Mutating a nanobody against D-aminoacyl-tRNA deacylase

The target is D-aminoacyl-tRNA deacylase from Gammaproteobacteria: MKALLQRVTSAHVTVDQTMVSSIGSGVLVFLAVLKGDGPDQADWLANKIVRYRIFPSEDRPMDRSLVDIEGDALVVPQFTLAAQTARGNRPDFSQAMAPEEARDLFEYFVTSLRSIHPKVKVGSFQENMQVSLVNDGPVTIFLSREPAPVQE

The starting nanobody, numbered sequentially along its chain, is: QVKLEESGGGSVQAGGSLRLSCAASGHTSGIALMGWFRQVPGKEREGVARIFTKGGYTWYADSVRDRFTISQDNAKNTVYLQMNSLKLEDTAIYYCTLLYELSLFSSDAFLVWGQGTQVTVSS

Co-folded model of the target and the binder:
């Protein structure tokens, strides 16, 4: 499971010119669900996102977590993070989980995240979204949690 | 509005088994997670097991993995915790928990706790 985190002063999602979600200071999370992902990857990423120290304190520029600042998270499904880019110039998304299965695990991820940090808003599980953000820093962090190799 | 009805528990010798049960009643749409926390008096509550009711995804604390099994009966809005190979350290008050949401896109999520069920494991 892959997540791209951006520290924001604001972010929002618009679908068909209607704002569907909006946050102030916090983190924008783009999430991709890959083949072989399960609840363990979701739980690991959810816990990591809320505790990763990317917010400033009085003394240090990257010292506080999302939980520490009581900030907002905006979670956006972004299967294109699954792109395999090493060959050619056509994006290959074959590692992305099938849409129906991906939706179920995405919903689990949001629920897992809300169980430890309730200030979570969600974009739209539709193909067409406009995501607006003000990156604060800039600060952008890539997180990845892959399933262990299959063992019997 | 949503109420939890807990049953099961009691006393058992080490190596024995118990089955806990928790039924949700009231407005049951939007239920996301059901499961158990446990508490030893004087210590913080710890998560034991949970199930995501829509997808059936489960989570277990490392201390109970492979010994405890959580399952659901969606027709009854009921979850079960099968507790096998019980150890002295499993002695605690077990609280059924439920997290429900009005929708995935709502900012409102509600955590409901049961009254608790004593589990006592003796040697």
């Amino acid at each position: 499971m892959k997540a791209l985190l951006q520290r924001v002063t604001s972010a929002h999602v618009t679908v068909d010119q209607t704002m569907v979600s909006s946050i102030g200071s916090g983190v924008l999370v783009f999430l991709a669900v890959l083949k072989g992902d399960g609840p363990d990857q979701a739980d690991w990423l959810a816990n990591k996102i809320v505790r990763y120290r990317i917010f400033p304190s009085e003394d240090r520029p990257m010292d506080r977590s999302l939980v520490d600042i009581e900030g907002d998270a905006l979670v956006v499904p972004q299967f294109t993070l699954a792109a395999q880019t090493a060959r050619g110039n056509r994006p290959d998304f074959s590692q992305a989980m099938a849409p129906e299965e991906a939706r179920d695990l995405f919903e689990y991820f949001v629920t897992s995240l809300r169980s430890i940090h309730p200030k979570v808003k969600v974009g739209s599980f539709q193909e067409n979204m406009q995501v607006s953000l003000v990156n604060d820093g800039p600060v952008t962090i890539f997180l990845s949690r892959e399933p262990a190799p299959v063992q019997e | 509005q949503v109420k939890l009805e807990e049953s099961g528990g009691g006393s058992v010798q080490a190596g024995g088994s118990l089955r806990l049960s928790c039924a949700a009643s009231g407005h049951t749409s939007g239920i996301a997670l059901m499961g158990w926390f446990r508490q030893v008096p004087g210590k913080e509550r710890e998560g034991v097991a949970r199930i995501f009711t829509k997808g059936g995804y489960t989570w277990y604390a490392d201390s109970v993995r492979d010994r405890f099994t959580i399952s659901q009966d969606n027709a009854k809005n009921t979850v079960y915790l099968q507790m096998n190979s019980l150890k002295l350290e499993d002695t605690a008050i077990y609280y059924c928990t439920l997290l429900y949401e009005l929708s995935l896109f709502s900012s409102d999520a509600f955590l409901v706790w049961g009254q608790g069920t004593q589990v006592t494991v003796s040697s």

Nothing here is measured in the lab; every structure and every effect on binding is a computed prediction.

The E101R mutant is predicted to bind far more weakly than the starting nanobody. E101, in CDR3, forms a salt bridge with target R114, and with arginine there the model finds no reliable pose. In this setting, the mutation probably turns an attraction into a repulsion.

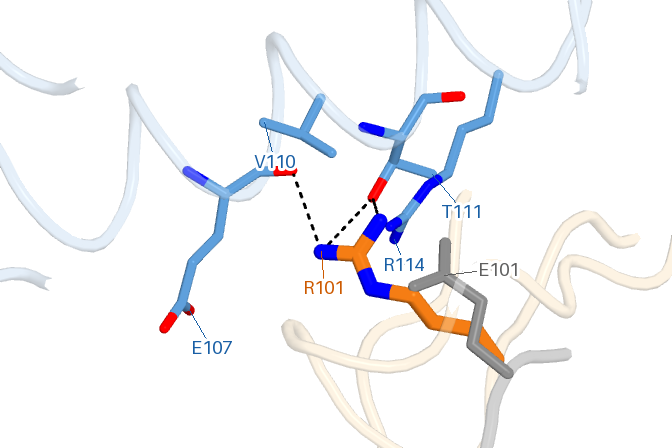
E101R near target E107, T111 and R114, with the old side chain gray, the new one orange and target residues blue. Dashes in these pictures mark polar contacts in a single prediction; the text goes by what most predictions agree on, which may be fewer bonds.

For L104K+F105Y, the predicted strength of binding grows. In CDR3, L104 lies against target E107 and V110, whereas lysine makes a salt bridge with E107. Y105 rests on target V122 and G123, as phenylalanine did, and binder E101 and S103 gain hydrogen bonds to target T111 and R114, respectively. The new charge pair is a plausible cause, though neither mutation is tested alone. This mutant becomes the parent sequence.

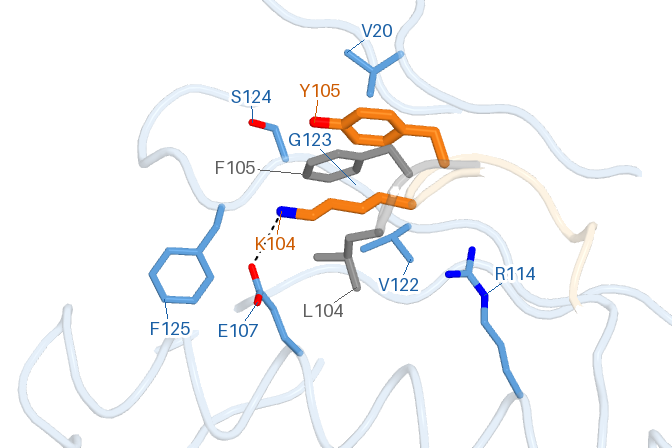
L104K+F105Y with target E107, R114, V122 and G123.

With Y57K+L99M, the binder is expected to hold the target much less avidly. In the parent, Y57 of CDR2 sits against target P39, L105 and Y108, and L99 of CDR3 against target T111, R114 and S115. The mutant has no convincing pose. Lysine seems a poor substitute for a ring on that nonpolar patch, but methionine could share the blame.

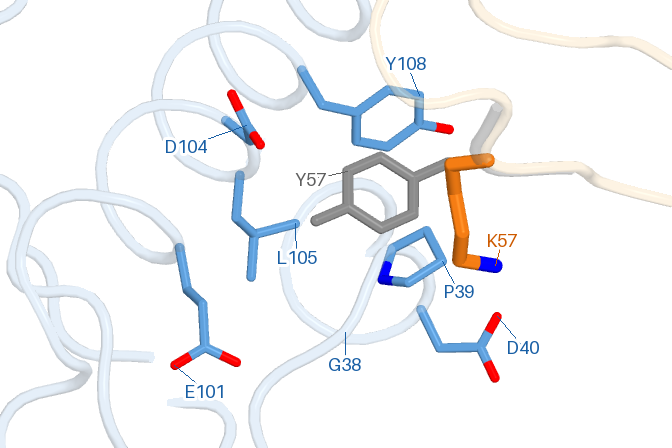
Y57K, laid onto the parent's pose, near target P39, L105 and Y108.

If Y105R+S106E is tested, it is predicted to come out behind the parent sequence. R105 leaves target V122 and G123 for V20, a hydrogen bond to S124 and a salt bridge with E127. E106 only grazes the target, losing serine's backbone hydrogen bond to R114, and binder L99 comes off target S115. The new contacts apparently do not repay the losses.

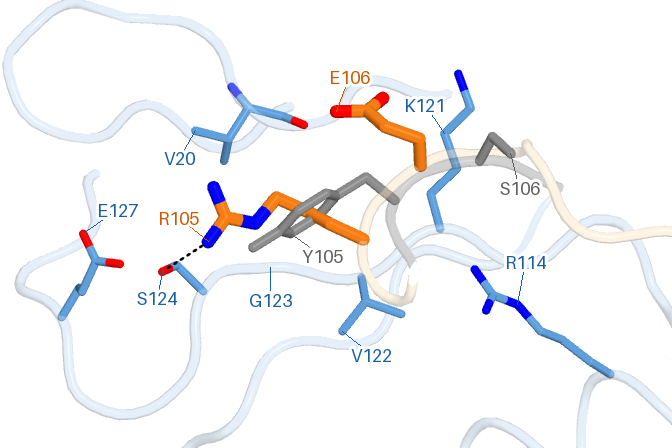
Y105R+S106E with target V20, R114, V122, S124 and E127.

Predicted binding of the Y57F mutant is essentially unchanged. Phenylalanine covers the same target residues, P39, L105 and Y108, which suggests that the hydroxyl contributes little. The parent keeps its tyrosine.

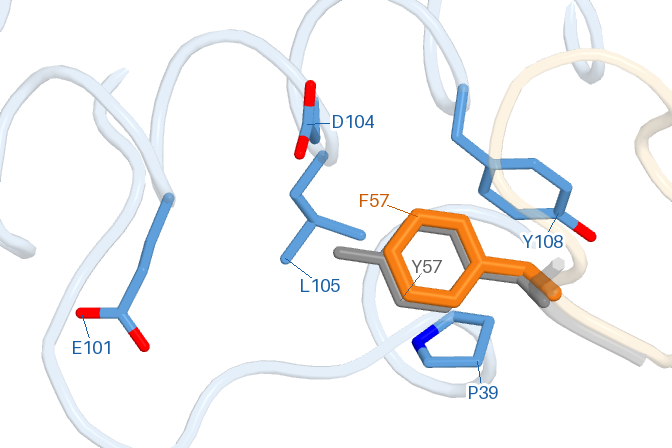
Y57F against target P39, L105 and Y108.

For E101R on the L104K+F105Y parent, computed binding strength falls sharply. The glutamate here has both a hydrogen bond to target T111 and the salt bridge with R114. Arginine cannot reproduce that charge pair, and again no dependable pose emerges.

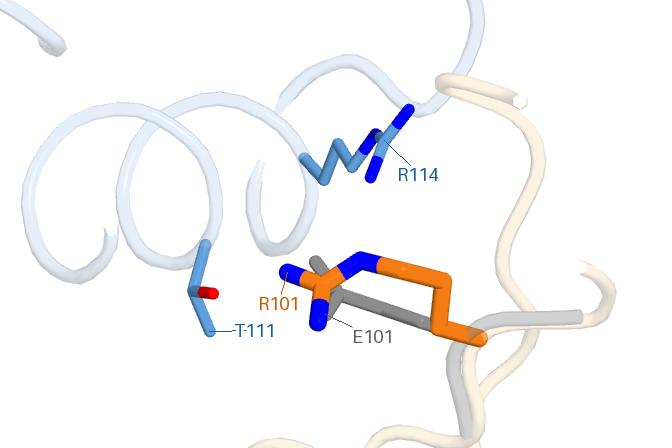
E101R, laid onto the parent's pose, beside target T111 and R114.

With S107A, the nanobody is expected to bind about as before. This CDR3 serine touches target K119, and alanine touches K119 and K121. The hydroxyl looks dispensable, but removing it brings no benefit, so serine stays.

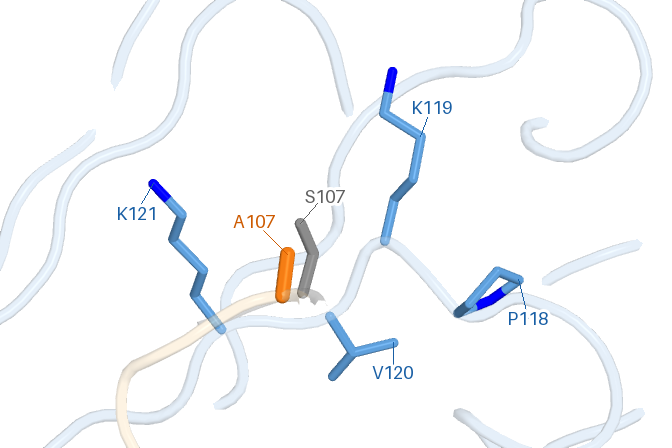
S107A near target K119 and K121.

L33F is predicted to come out far behind the parent sequence. L33, in CDR1, rests on T111 of the target helix, and the mutant cannot be placed with confidence. The larger, rigid ring may not fit where leucine does.

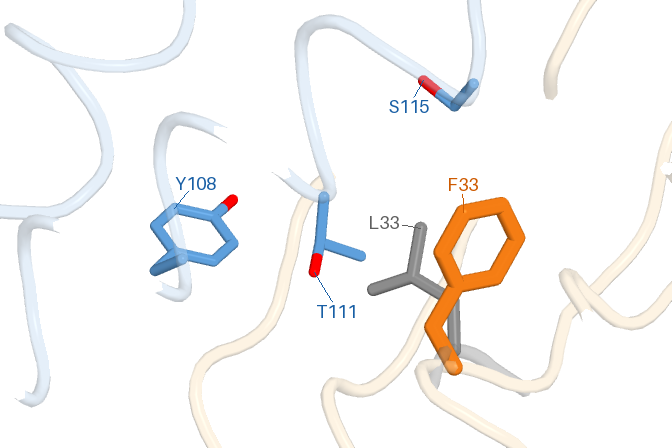
L33F near target Y108, T111 and S115.

Modelled binding of the E101M mutant is severely impaired, with no trustworthy pose. Methionine is neutral, so repulsion from target R114 cannot explain this. It seems that this parent depends on the glutamate's polar contacts with target T111 and R114.

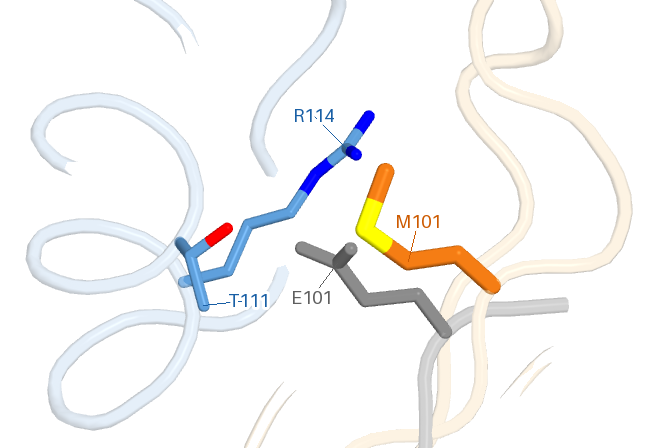
E101M beside target T111 and R114.

For G55R, predicted binding strengthens. The CDR2 glycine has no lasting contact with the target, while arginine lies against target D104 and forms a salt bridge with it. Neighboring binder K54 also gains a salt bridge to D104, so added positive charge appears to suit this acidic part of the helix. G55R joins the parent sequence.

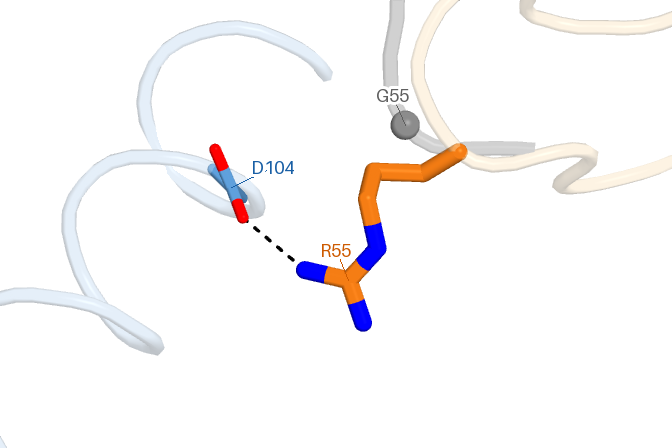
G55R with target D104.

With L33F on the G55R parent, the binder is expected to bind far less avidly. This time there is a pose, in which the ring reaches target S115 as well as T111. But binder Y57 loses target L105, L99 loses S115, and S103 loses its backbone hydrogen bond to R114. The extra bulk seems to loosen the surrounding interface.

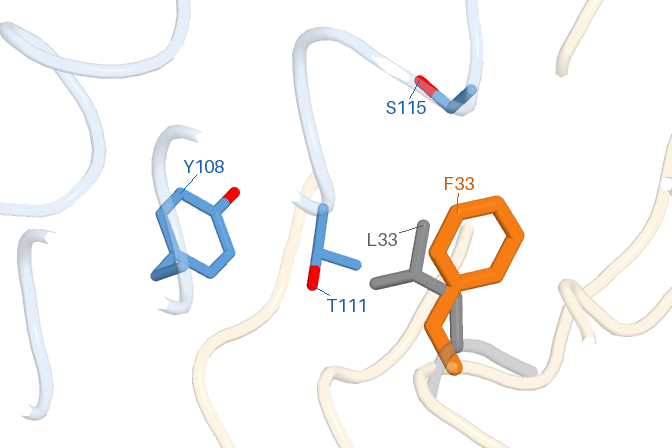
L33F with target Y108, T111 and S115.

E101R, made on this same parent, is expected to finish well behind it. The glutamate's bonds to target T111 and R114 are given up, and the model cannot settle on a complex. The added grip on target D104 is evidently not enough to compensate.

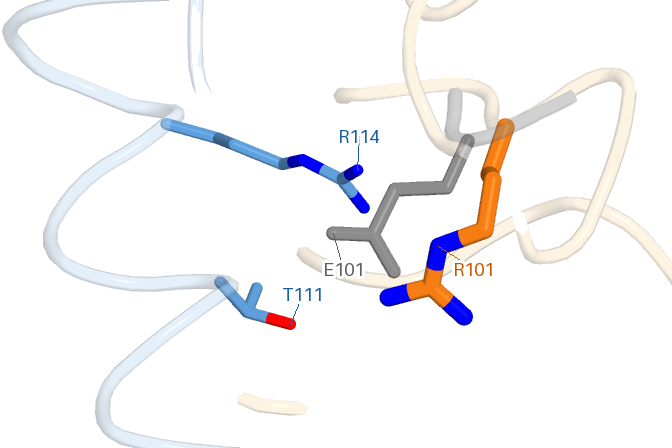
E101R, laid onto the parent's pose, near target T111 and R114.

The L99D mutant is predicted to bind less well. Leucine lies against target R114 and S115, but the shorter aspartate only brushes T111 and R114, with no salt bridge. The pose shifts, and despite some new packing by binder F52, R55 and L102, F52 leaves target T111 and binder E101 loses its bonds to T111 and R114. Nonpolar bulk probably serves better here than a negative charge.

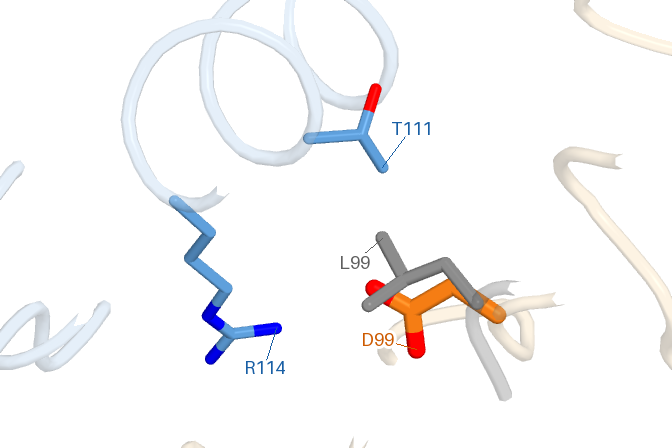
L99D near target T111 and R114, with the old binder laid onto the new pose.

For A109Y, the computed strength of binding rises. The CDR3 alanine touches only target R114. Tyrosine extends over R114, P118 and V120 and hydrogen-bonds to the target backbone from H117 to V120, just past the end of the helix. Binder S103 and K104 lose their backbone hydrogen bonds to R114, but the large ring with its polar tip seems to more than make up for them. A109Y is carried forward.

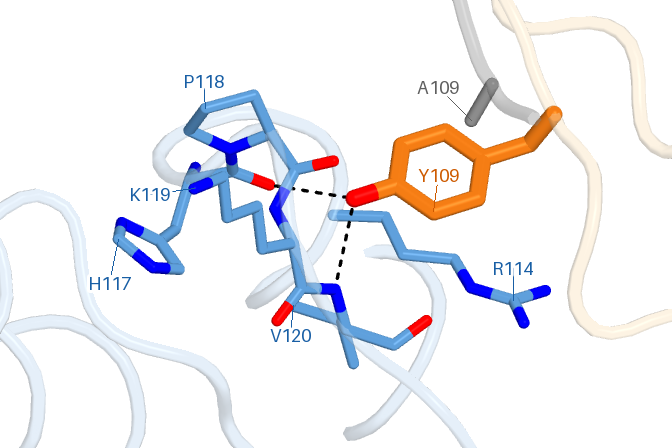
A109Y with target R114, H117, P118, K119 and V120.

With L33F+S107D, the nanobody is predicted to bind less tightly. F33 again touches target T111 and S115, and binder W59 loses contact with target D43. D107 lies against target K121, as serine did, without forming a salt bridge. Phenylalanine is the likelier culprit given its earlier behavior, although the two effects cannot be separated.

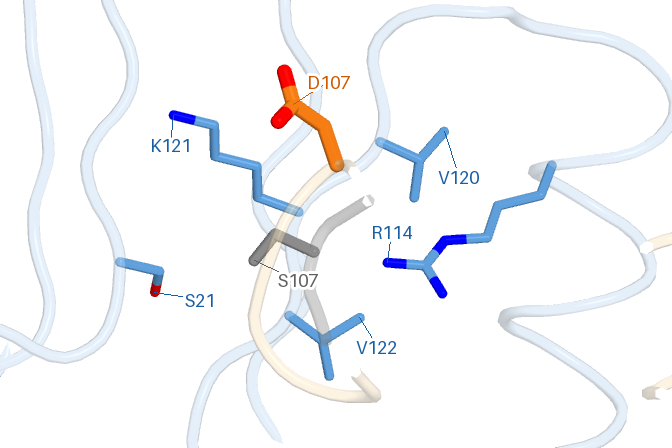
S107D near target S21, K121 and V122.

E101R on the parent containing A109Y is expected to come out ahead of that parent. The glutamate's bonds to target T111 and R114 go, but the pose shifts and arginine finds a salt bridge with target E107. Binder S107 now touches target S21 and forms a backbone-to-backbone hydrogen bond with V122 in a target strand, while binder R50 packs against S115. Binder F52 leaves T111, and Y109 gives up its bonds to the H117 and P118 backbone.

The only difference from the previous E101R mutant is A109Y, so the effect of position 101 depends on position 109. Perhaps the tyrosine anchors CDR3 well enough for it to let go of the old charge pair and settle into another arrangement. E101R enters the parent sequence.

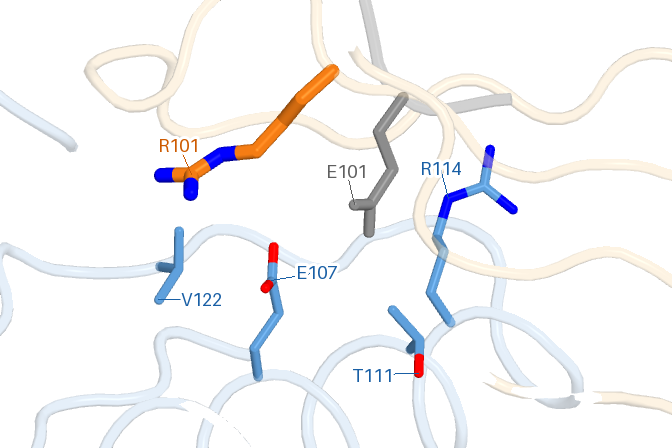
E101R with target E107, T111, R114 and V122.

In this new parent, predicted binding of the L33F mutant is badly impaired. The nanobody adopts a different pose, with F33 on target P39 and L105 instead of T111. The rearranged interface seems no better able to accommodate a ring at this position, and leucine stays.

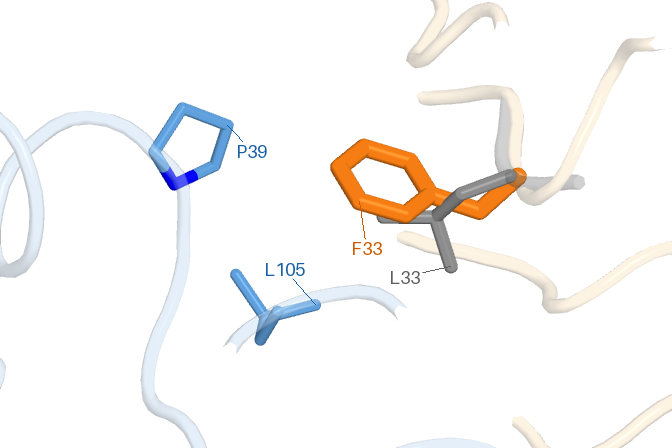
L33F with target P39 and L105, with the old binder laid onto the new pose.

For S107A on the same parent, predicted binding strength holds steady. Alanine keeps both the contact with target S21 and the hydrogen bond to V122, as expected for a bond made between backbones. The parent is left as it is.

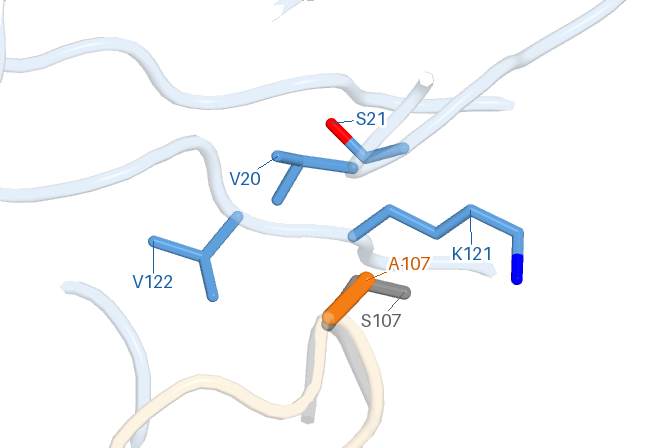
S107A with target S21 and V122.

The best design carries G55R+E101R+L104K+F105Y+A109Y, has a confidently modelled interface, and is predicted to bind far better than the starting nanobody: QVKLEESGGGSVQAGGSLRLSCAASGHTSGIALMGWFRQVPGKEREGVARIFTKRGYTWYADSVRDRFTISQDNAKNTVYLQMNSLKLEDTAIYYCTLLYRLSKYSSDYFLVWGQGTQVTVSS

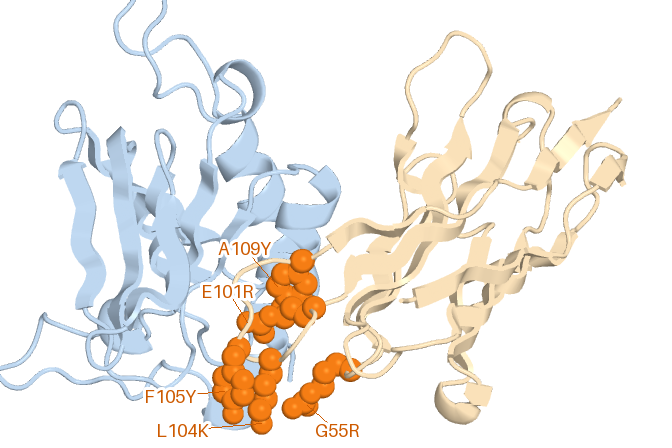
The final complex, with the target pale blue, the binder pale orange and the side chains that differ from the start as orange spheres.

The predictions favor a binder that meets the target's acidic helix surfaces with positive charge: binder R50 on target D43, K54 and R55 on D104, and R101 on E107. Binder D108 supplies the opposite charge for target K121. Between these pairs, the models keep aromatic side chains, with binder F52 against target E107 and Y108, and tyrosine or phenylalanine at 57 over target P39, L105 and Y108. Leucine is the preferred residue among those tried at binder positions 33 and 99, both of which rest on target T111.

In CDR3, the predictions favor tyrosine at 109, which ends up against target E107, V110 and T111, and a small residue at 107, whose backbone pairs with target V122. Binder K104 and Y105 arrive with a predicted gain but are not among the main contacts of the final pose. The models argue against phenylalanine at 33, aspartate at 99, and the pairs Y57K+L99M and Y105R+S106E. At binder position 101, they favor glutamate facing target R114 while 109 is alanine, and arginine facing target E107 once Y109 is in place.